# A minibinder at the surface of RelE

The starting design was a 63-residue minibinder that lay against the addiction module toxin RelE from Furfurilactobacillus.

Target sequence: MEHEKIHFIYPKLFIKRWQQLNLSLLDKGRLKRNITHFFNSSPENYNGRRFPGNIIRGTGGAYKLRFSSIASNQGQSGSYRVIYFVVAGSQVIFLEMYQKNRQESLSDAKKQEIRKMISLIREVNESDE

Starting binder: MRRRRLSEEELRRALREALRLFRALLAARGVPGARVVAESGPTEIVVYDPDTGYFLIYEFYDQ

Predicted starting complex, target first:
């Protein structure tokens, strides 16, 4: 009974982006299960890493996760990048999402915006101790 | 999947966390958040700033 549970946090911007990309509730469930399955996997599989994707340099700890929609499994272009941050080991905050074919990477301006958000989130989390 | 109700203590913790996170996100945008509203449902908390229309959904159980 020492199993930590992930809490998913959806800011308005992420929800609007999800809708703009025409992604479904089924796709959202797949995204959550991808993260949850990785978190529940043995840490030995990934050198003790508990969360999927790669850290984005310059953001202070945001992850970039590759995500494919159900439609993309039918040979359509539908590869996505999901940007998220983890608070207190188990709270997943979705920050941004984009299609790979429309955008190669986050702009420097967006990275700086994300860095500021993460810095403030860490300050608030630490100050309550 | 079985739903379960949060205990009162668990709900208070989730509400505190949701408000804390939302205020940090508002601060990142330069928004004061003086009148933030929180509403709890069976599986989520919605935190909302009526002055800007910004909101955040904090989900506390998977189904």
């Amino acid at each position: 009974m020492e199993h930590e549970k992930i809490h998913f946090i959806y800011p308005k911007l992420f929800i609007k982006r999800w809708q703009q990309l025409n992604l479904s509730l089924l796709d959202k469930g797949r995204l959550k299960r991808n993260i949850t399955h990785f978190f529940n996997s043995s840490p030995e599989n990934y050198n003790g890493r508990r969360f999927p994707g790669n850290i984005i340099r310059g953001t202070g700890g945001a992850y970039k996760l590759r995500f494919s929609s159900i439609a993309s499994n039918q040979g359509q272009s539908g590869s996505y990048r999901v940007i998220y941050f983890v608070v207190a080991g188990s709270q997943v905050i979705f920050l941004e999402m984009y299609q790979k074919n429309r955008q190669e990477s986050l702009s420097d301006a967006k990275k700086q915006e994300i860095r500021k958000m993460i810095s403030l989130i860490r300050e608030v989390n630490e100050s309550d101790e | 999947m079985r739903r379960r109700r949060l205990s009162e203590e668990e709900l208070r913790r989730a509400l505190r966390e949701a408000l804390r996170l939302f205020r940090a996100l508002l601060a990142a945008r330069g928004v004061p958040g003086a009148r933030v509203v929180a509403e709890s449902g069976p599986t989520e908390i919605v935190v909302y700033d009526p002055d800007t229309g910004y909101f955040l959904i904090y989900e506390f159980y998977d189904q």

All structures and binding outcomes here came from computed models of the complex, with nothing measured.

The binder's third strand paired with the target's backbone at Phe8, Tyr10 and Lys12. Beside it, the binder's first helix laid Leu21, Ala24, Leu25 and Ala28 on a hydrophobic patch that included the target's Val87, Ile93, Met117, Leu120 and Ile121. Each variant was built on, and compared with, the best design up to that point, called the reference. All mutations were in the binder.

## The helix and the pairing strand

The first variant had arginine in place of Ala27, which grazed the target's Leu120, and threonine in place of Tyr48, which had no lasting contact. With these introduced, the predicted verdict for binding was improvement. Arg27 lay against the target's Leu120 and formed a salt bridge with its Glu123. A long side chain with a positive tip plausibly suited these nonpolar and acidic neighbours, although Thr48, still without contacts, could have helped indirectly. Both mutations entered the reference.

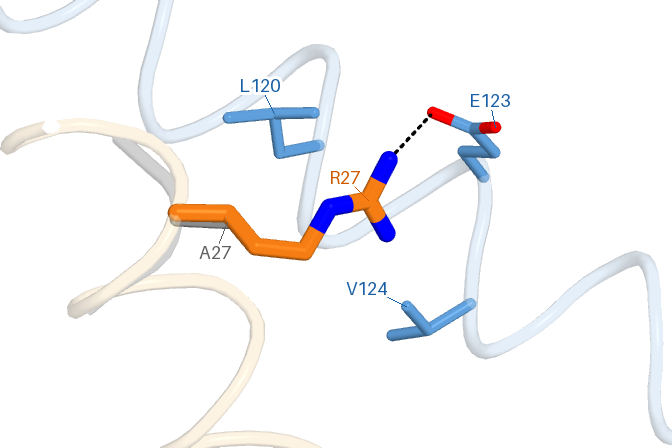
Arginine (orange) in place of Ala27 (gray), with the target's Leu120, Glu123 and Val124 (blue). Throughout, dashed lines are the polar contacts of just the one model drawn; the text goes by what most predictions agree on, which may be fewer bonds.

Next came tyrosine in place of Glu17, which hydrogen-bonded to the target's Gln91, and aspartate in place of Phe55, which rested on the target's Lys12 and Ile15. What this variant did to predicted binding was reduce it greatly. The binder shifted, and Tyr17 reached the target's Val124 and Asn125. Asp55 kept the backbone pairing but lost the target's Ile15, suggesting that a short, charged group could not substitute for the ring.

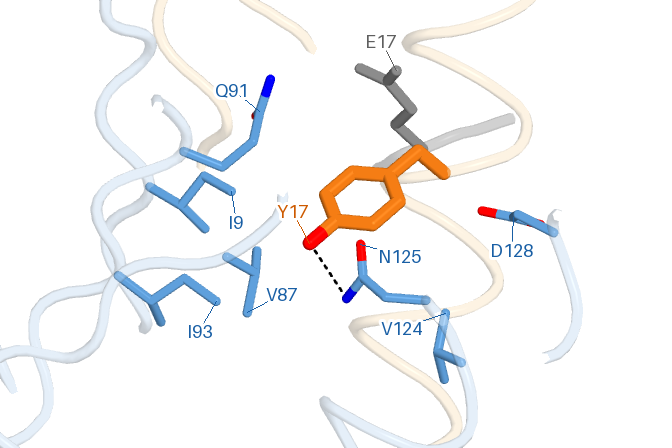
Tyrosine in place of Glu17, near the target's Gln91, Val124 and Asn125.

Tyrosine was then put in place of Leu25, which sat among the target's Pro11, Met117 and Ile121, with phenylalanine in place of Asp62, which touched the target's Lys5. After these mutations, the binder was predicted to bind more loosely. Phe62 still met the target's Lys5, but Tyr25 no longer reached its Ile121. The flat ring may have fitted that hollow less well than leucine.

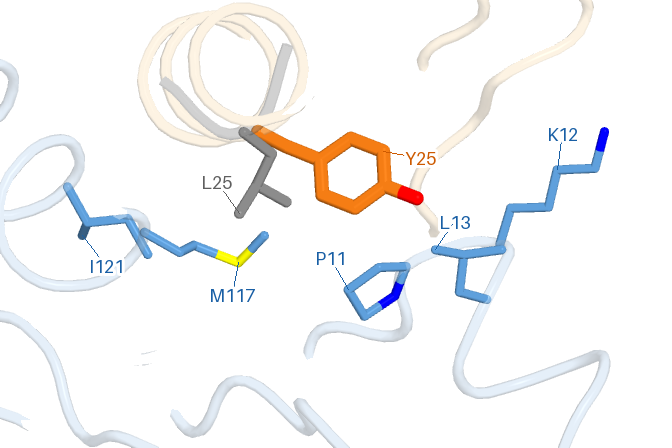
Tyrosine in place of Leu25, near the target's Pro11, Met117 and Ile121.

Another variant had lysine in place of Arg27, the partner of the target's Leu120 and Glu123, and methionine in place of Phe55, which covered the target's Lys12 and Ile15. Following these mutations, modelled binding was sharply reduced. Lys27 missed the salt bridge, and Met55 missed the target's Ile15. Both kept the general character of the old side chain, so reach and shape probably mattered, though either could have caused the drop.

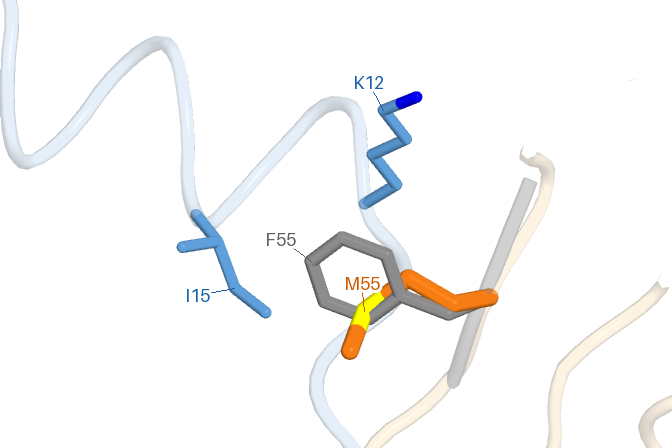
Methionine in place of Phe55, with the target's Lys12 and Ile15.

Aspartate in place of Leu25 and threonine in place of Ala28 altered the helix where it met the target's Met117. With them came valine in place of Glu59, which hydrogen-bonded to the target's Tyr10 and formed a salt bridge with its Lys32. In this variant, predicted recognition of the target was far poorer than in the reference. No reliable placement emerged. Putting charge in a hydrophobic patch and removing a salt bridge were both plausible causes.

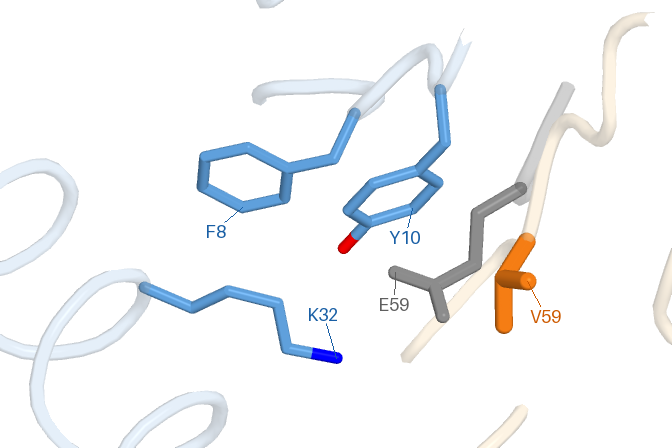
Valine in place of Glu59, overlaid on the reference pose near the target's Phe8, Tyr10 and Lys32.

## The chain ends and the flanks of the strand

Glutamate in place of Arg4 reversed a charge that paired with the target's Glu2 but lay near its positive Lys5, while threonine in place of Asp62 changed another neighbour of that lysine. Together they left predicted binding much as it was. Glu4 formed a salt bridge with the target's Lys5, and Thr62 touched its Lys5 and Ile6. One peripheral ion pair had apparently been traded for another, and the reference was kept.

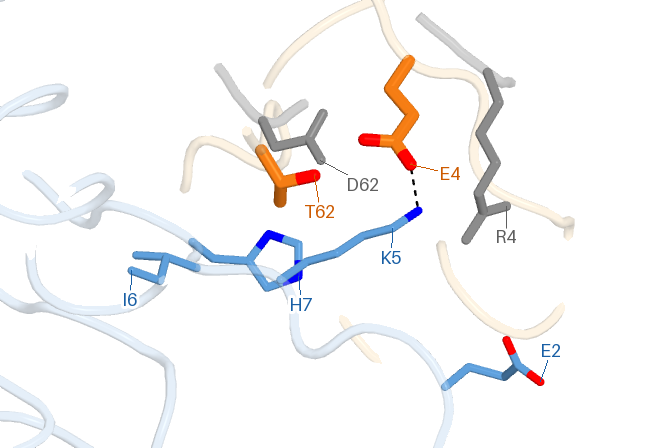
Threonine in place of Asp62 and glutamate in place of Arg4, with the target's Glu2, Lys5 and Ile6.

The next variant carried phenylalanine in place of Tyr54 and methionine in place of Phe60, residues that only brushed the target's Lys12 and His7, respectively. With these introduced, the computed verdict was essentially no change. The new side chains made equally faint contact, which probably explained the tolerance. Neither was carried forward.

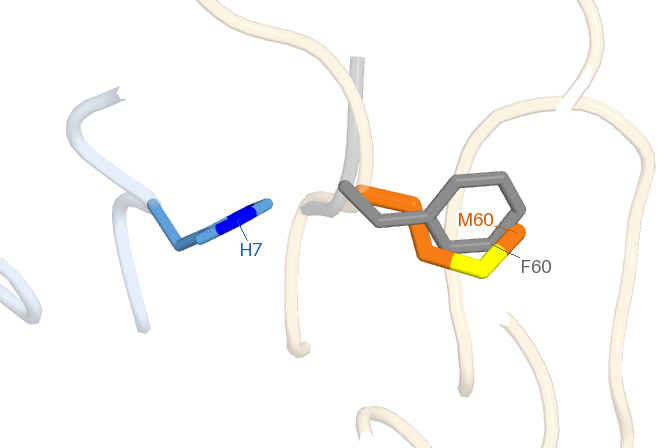
Methionine in place of Phe60, beside the target's His7.

Lysine was tried in place of Leu25, which nestled against the target's Pro11, Met117 and Ile121, along with arginine in place of Gln63, which had no stable partner. What this variant did to modelled binding was weaken it severely. The complex could not be placed with confidence. Since position 63 had contributed no contact, the likelier cause was the cost of burying lysine's charge among nonpolar groups.

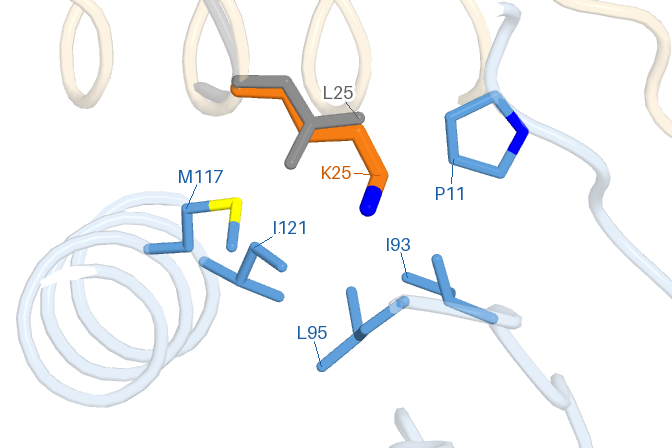
Lysine in place of Leu25, overlaid on the reference pose near the target's Pro11, Met117 and Ile121.

Glutamate in place of Tyr54, which skimmed the target's Lys12, was combined with leucine in place of Glu59, the partner of the target's Tyr10 and Lys32. After these mutations, the binder was expected to bind far more loosely. Its position on the target was uncertain. Leucine's side chain can make neither a hydrogen bond nor a salt bridge, a likely explanation, although Glu54 could not be cleared.

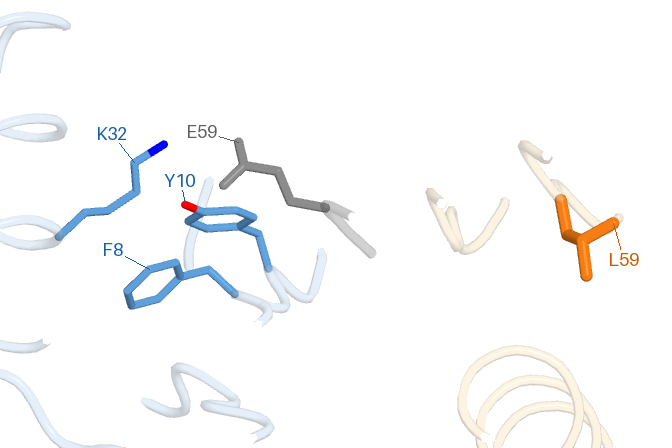
Leucine in place of Glu59, overlaid on the reference pose near the target's Phe8, Tyr10 and Lys32.

## Facing the target's Lys12 and Ile15

One variant had threonine in place of Glu17, which bonded to the target's Gln91, and tyrosine in place of Arg20, which met the target's Val124 and Asp128. It also had glutamate in place of Phe55, over the target's Lys12 and Ile15. Following these mutations, predicted binding was greatly reduced. Thr17 scarcely reached the target's Gln91, Tyr20 touched its Val87 but gave up the Asp128 salt bridge, and Glu55 lost its Ile15. Any of these losses could have contributed.

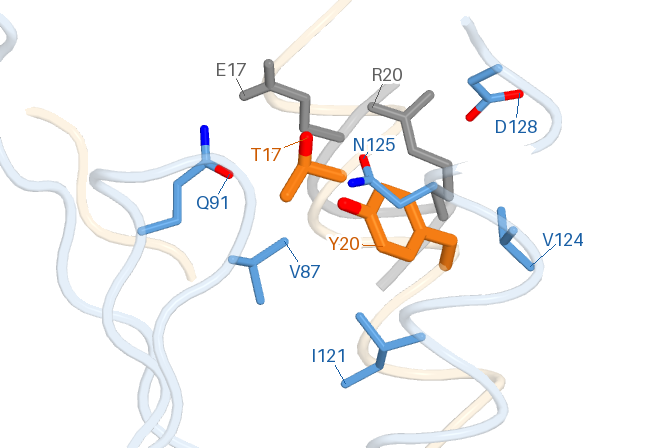
Tyrosine in place of Arg20 and threonine in place of Glu17, near the target's Val87, Gln91, Val124 and Asp128.

Leucine in place of Phe55 and threonine in place of Ile57 changed residues that paired with the target's backbone and shared its Ile15. Methionine in place of Gln63 changed the free end of the chain. In this variant, modelled recognition was much poorer than in the reference. No dependable pose was found. Smaller side chains may have left the target's Tyr10 and Ile15 with too little cover to support the strand pairing.

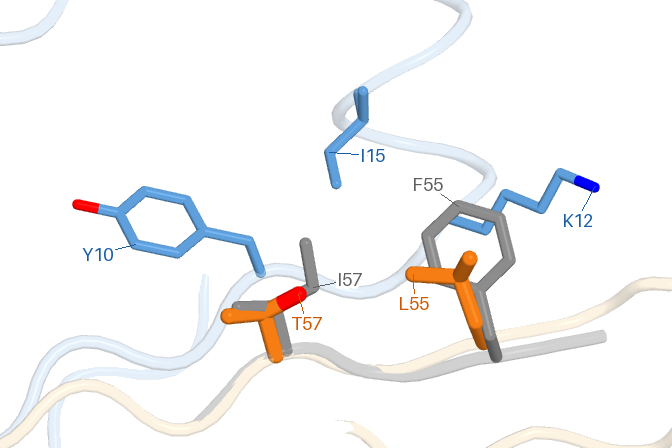
Leucine in place of Phe55 and threonine in place of Ile57, with the target's Tyr10, Lys12 and Ile15.

Leucine in place of Tyr54 and alanine in place of Phe55, both beside the target's Lys12, accompanied glutamine in place of Glu59, which engaged the target's Tyr10 and Lys32. The combination strongly weakened predicted binding. Leu54 found the target's Leu13, but Ala55 could not reach its Ile15, and Gln59 met its Lys32 with a hydrogen bond instead of a salt bridge. The backbone pairing largely survived, suggesting that it was not sufficient alone.

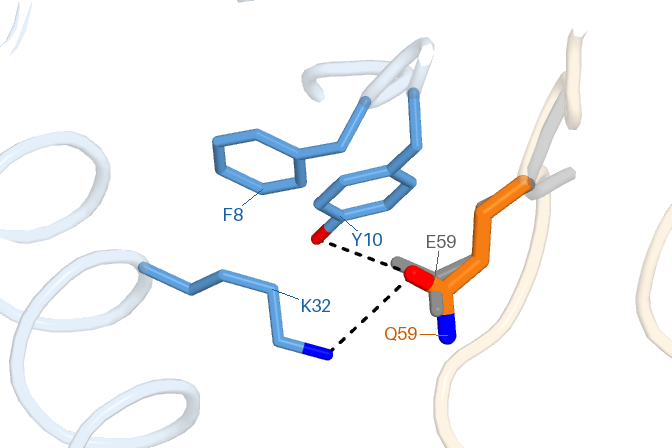
Glutamine in place of Glu59, with the target's Phe8, Tyr10 and Lys32.

Aspartate in place of Phe55, the cover for the target's Lys12 and Ile15, was next paired with tryptophan in place of Leu56, which lay on the target's Ile9. With these introduced, the predicted verdict was severe impairment. The model gave no trustworthy arrangement. Aspartate removed hydrophobic surface, and tryptophan may have been too bulky for its site.

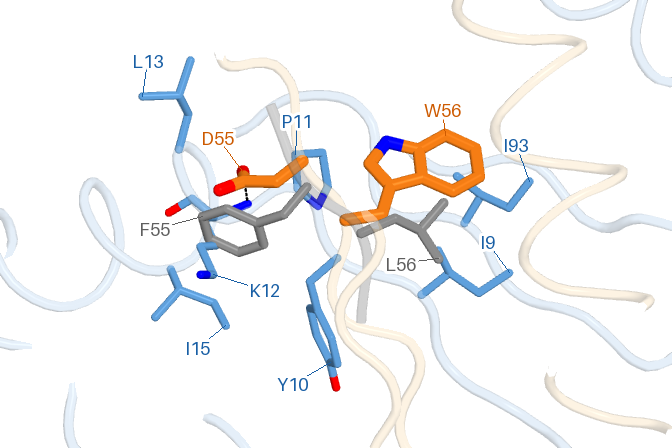
Aspartate in place of Phe55 and tryptophan in place of Leu56, near the target's Ile9, Pro11, Lys12 and Ile15.

## Along the target's strand from His7

The next variant had leucine in place of Arg3, leucine in place of Ala14 and serine in place of Thr52. None of the old residues held a steady contact. What this variant did to computed binding was improve it. Only Leu14 reached the target, settling on its His7. The binder's Phe60 and Tyr58 also gained contacts with that histidine, and its Asp62 formed a salt bridge with the target's Lys32. Leucine's extra bulk plausibly helped enclose the histidine ring, though it was not tested alone. All three mutations joined the reference.

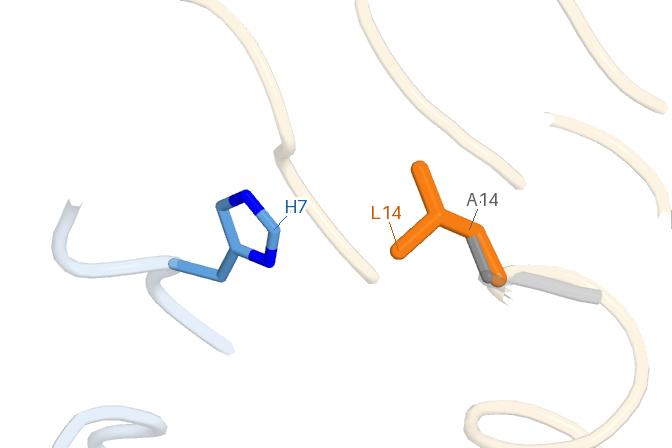
Leucine in place of Ala14, beside the target's His7.

Lysine then went in place of Arg20, which touched the target's Val124 and paired with its Asp128, and methionine in place of Leu56, on the target's Ile9. After these mutations, the binder was predicted to bind about as before. Lys20 lost the salt bridge, while Met56 kept the target's Ile9 and added its Pro11. Either the effects cancelled or both were small. The reference stood.

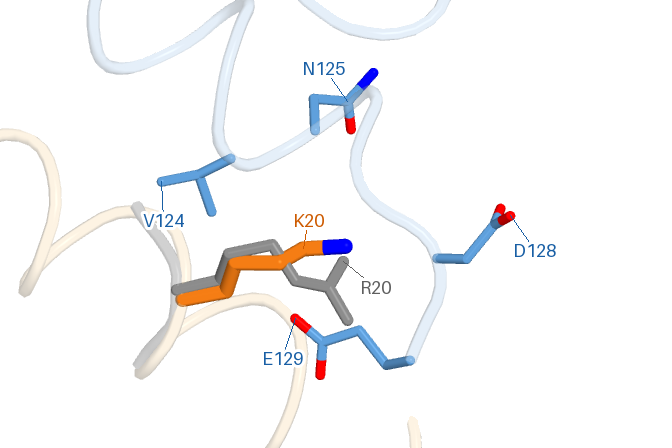
Lysine in place of Arg20, near the target's Val124 and Asp128.

Glutamine in place of Glu59, the partner of the target's Tyr10 and Lys32, was now combined with tyrosine in place of Phe60, which rested on the target's His7. Following these mutations, predicted binding was reduced. Gln59 hydrogen-bonded to both partners but had no charge for a salt bridge, and Tyr60 only grazed the histidine. The result fitted a preference for an acid at position 59, although the looser ring contact might also have counted.

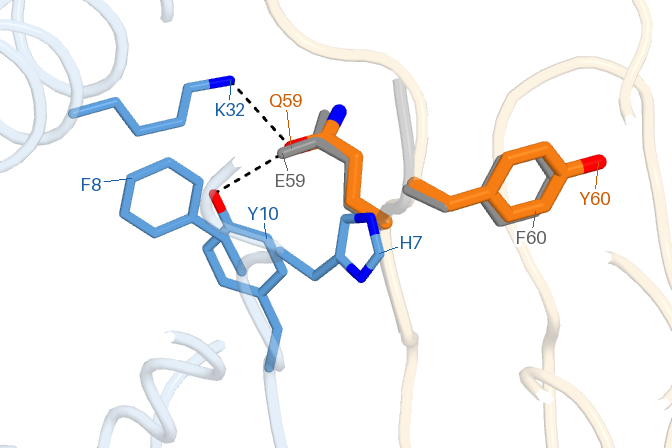
Glutamine in place of Glu59 and tyrosine in place of Phe60, with the target's His7, Tyr10 and Lys32.

Another variant carried arginine in place of Leu15, which had no regular target contact, and glutamine in place of Tyr54, which brushed the target's Lys12. It also had tyrosine in place of Phe55, on the target's Lys12 and Ile15. In this variant, modelled recognition was about equal to that of the reference, which was retained. Arg15 and Gln54 made little or no contact. Tyr55 preserved phenylalanine's contacts, including the target's Ile15, suggesting that the aromatic ring was what the site needed.

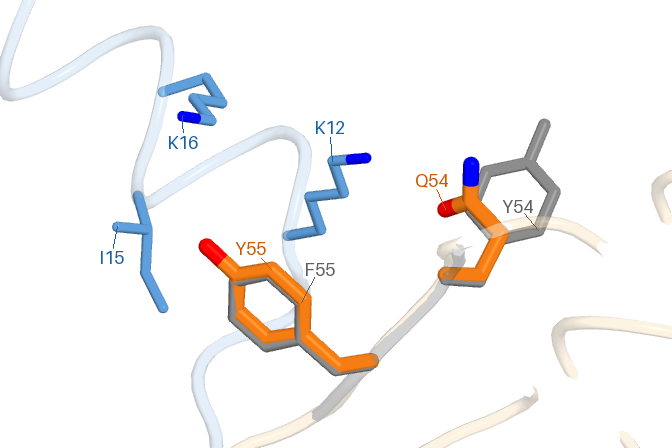
Tyrosine in place of Phe55 and glutamine in place of Tyr54, with the target's Lys12, Ile15 and Lys16.

Asparagine in place of Arg27, which engaged the target's Leu120 and Glu123, came with tyrosine in place of Leu56, on the target's Ile9. Together they markedly weakened predicted binding. The short Asn27 lost the salt bridge and hardly met the target's Leu120. Tyr56 reached the target's Pro11, while the binder's Leu25 lost contact with it, so crowding by the ring may have added to the cost.

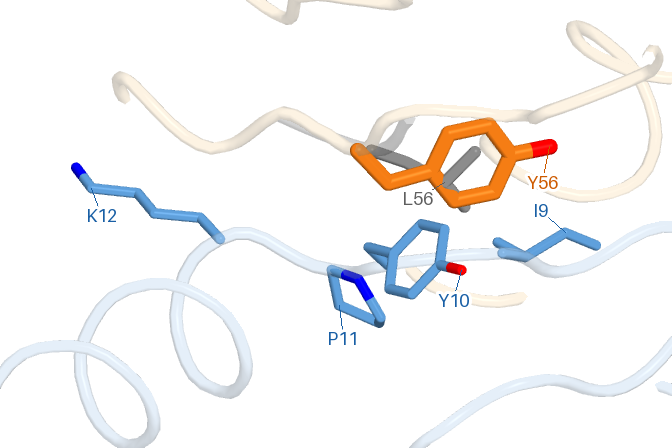
Tyrosine in place of Leu56, near the target's Ile9, Tyr10 and Pro11.

## The whole interface

The best design overall had leucine in place of Arg3 and Ala14, arginine in place of Ala27, threonine in place of Tyr48 and serine in place of Thr52. It was predicted to bind far better than the start, with a confidently modelled interface.

Final binder: MRLRRLSEEELRRLLREALRLFRALLRARGVPGARVVAESGPTEIVVTDPDSGYFLIYEFYDQ

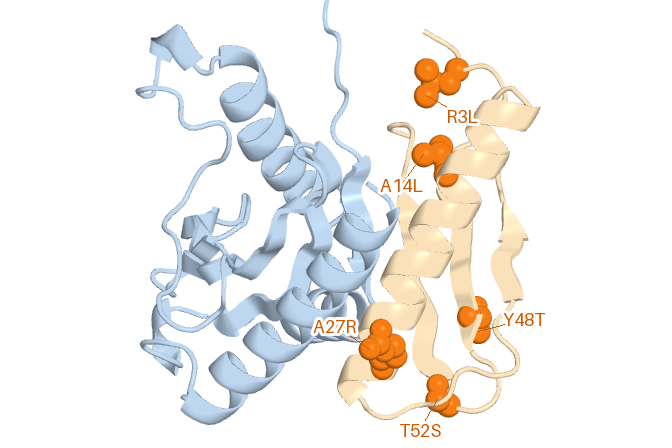
The final complex, with the target pale blue, the binder pale orange and the side chains that differ from the start as orange spheres.

Because mutations always came in groups, the preferences at single positions remained inferences. On the binder's strand, the predictions favored backbone pairing supported by an aromatic ring at 55 and isoleucine at 57, both over the target's Ile15. They favored leucine or methionine at 56, on the target's Ile9, and glutamate at 59, for its Tyr10 and Lys32.

On the binder's helix, they favored leucine at 25 in the hydrophobic patch, alongside the retained Leu21, Ala24 and Ala28. At the rim, they favored leucine at 14 against the target's His7 and arginine at 27 spanning its Leu120 and Glu123. Binder positions 4, 15 and 54 showed some latitude.

The changes to avoid, by these predictions, were a charge or tyrosine at binder position 25, a nonaromatic side chain at 55, a large ring at 56 and loss of the acid at 59.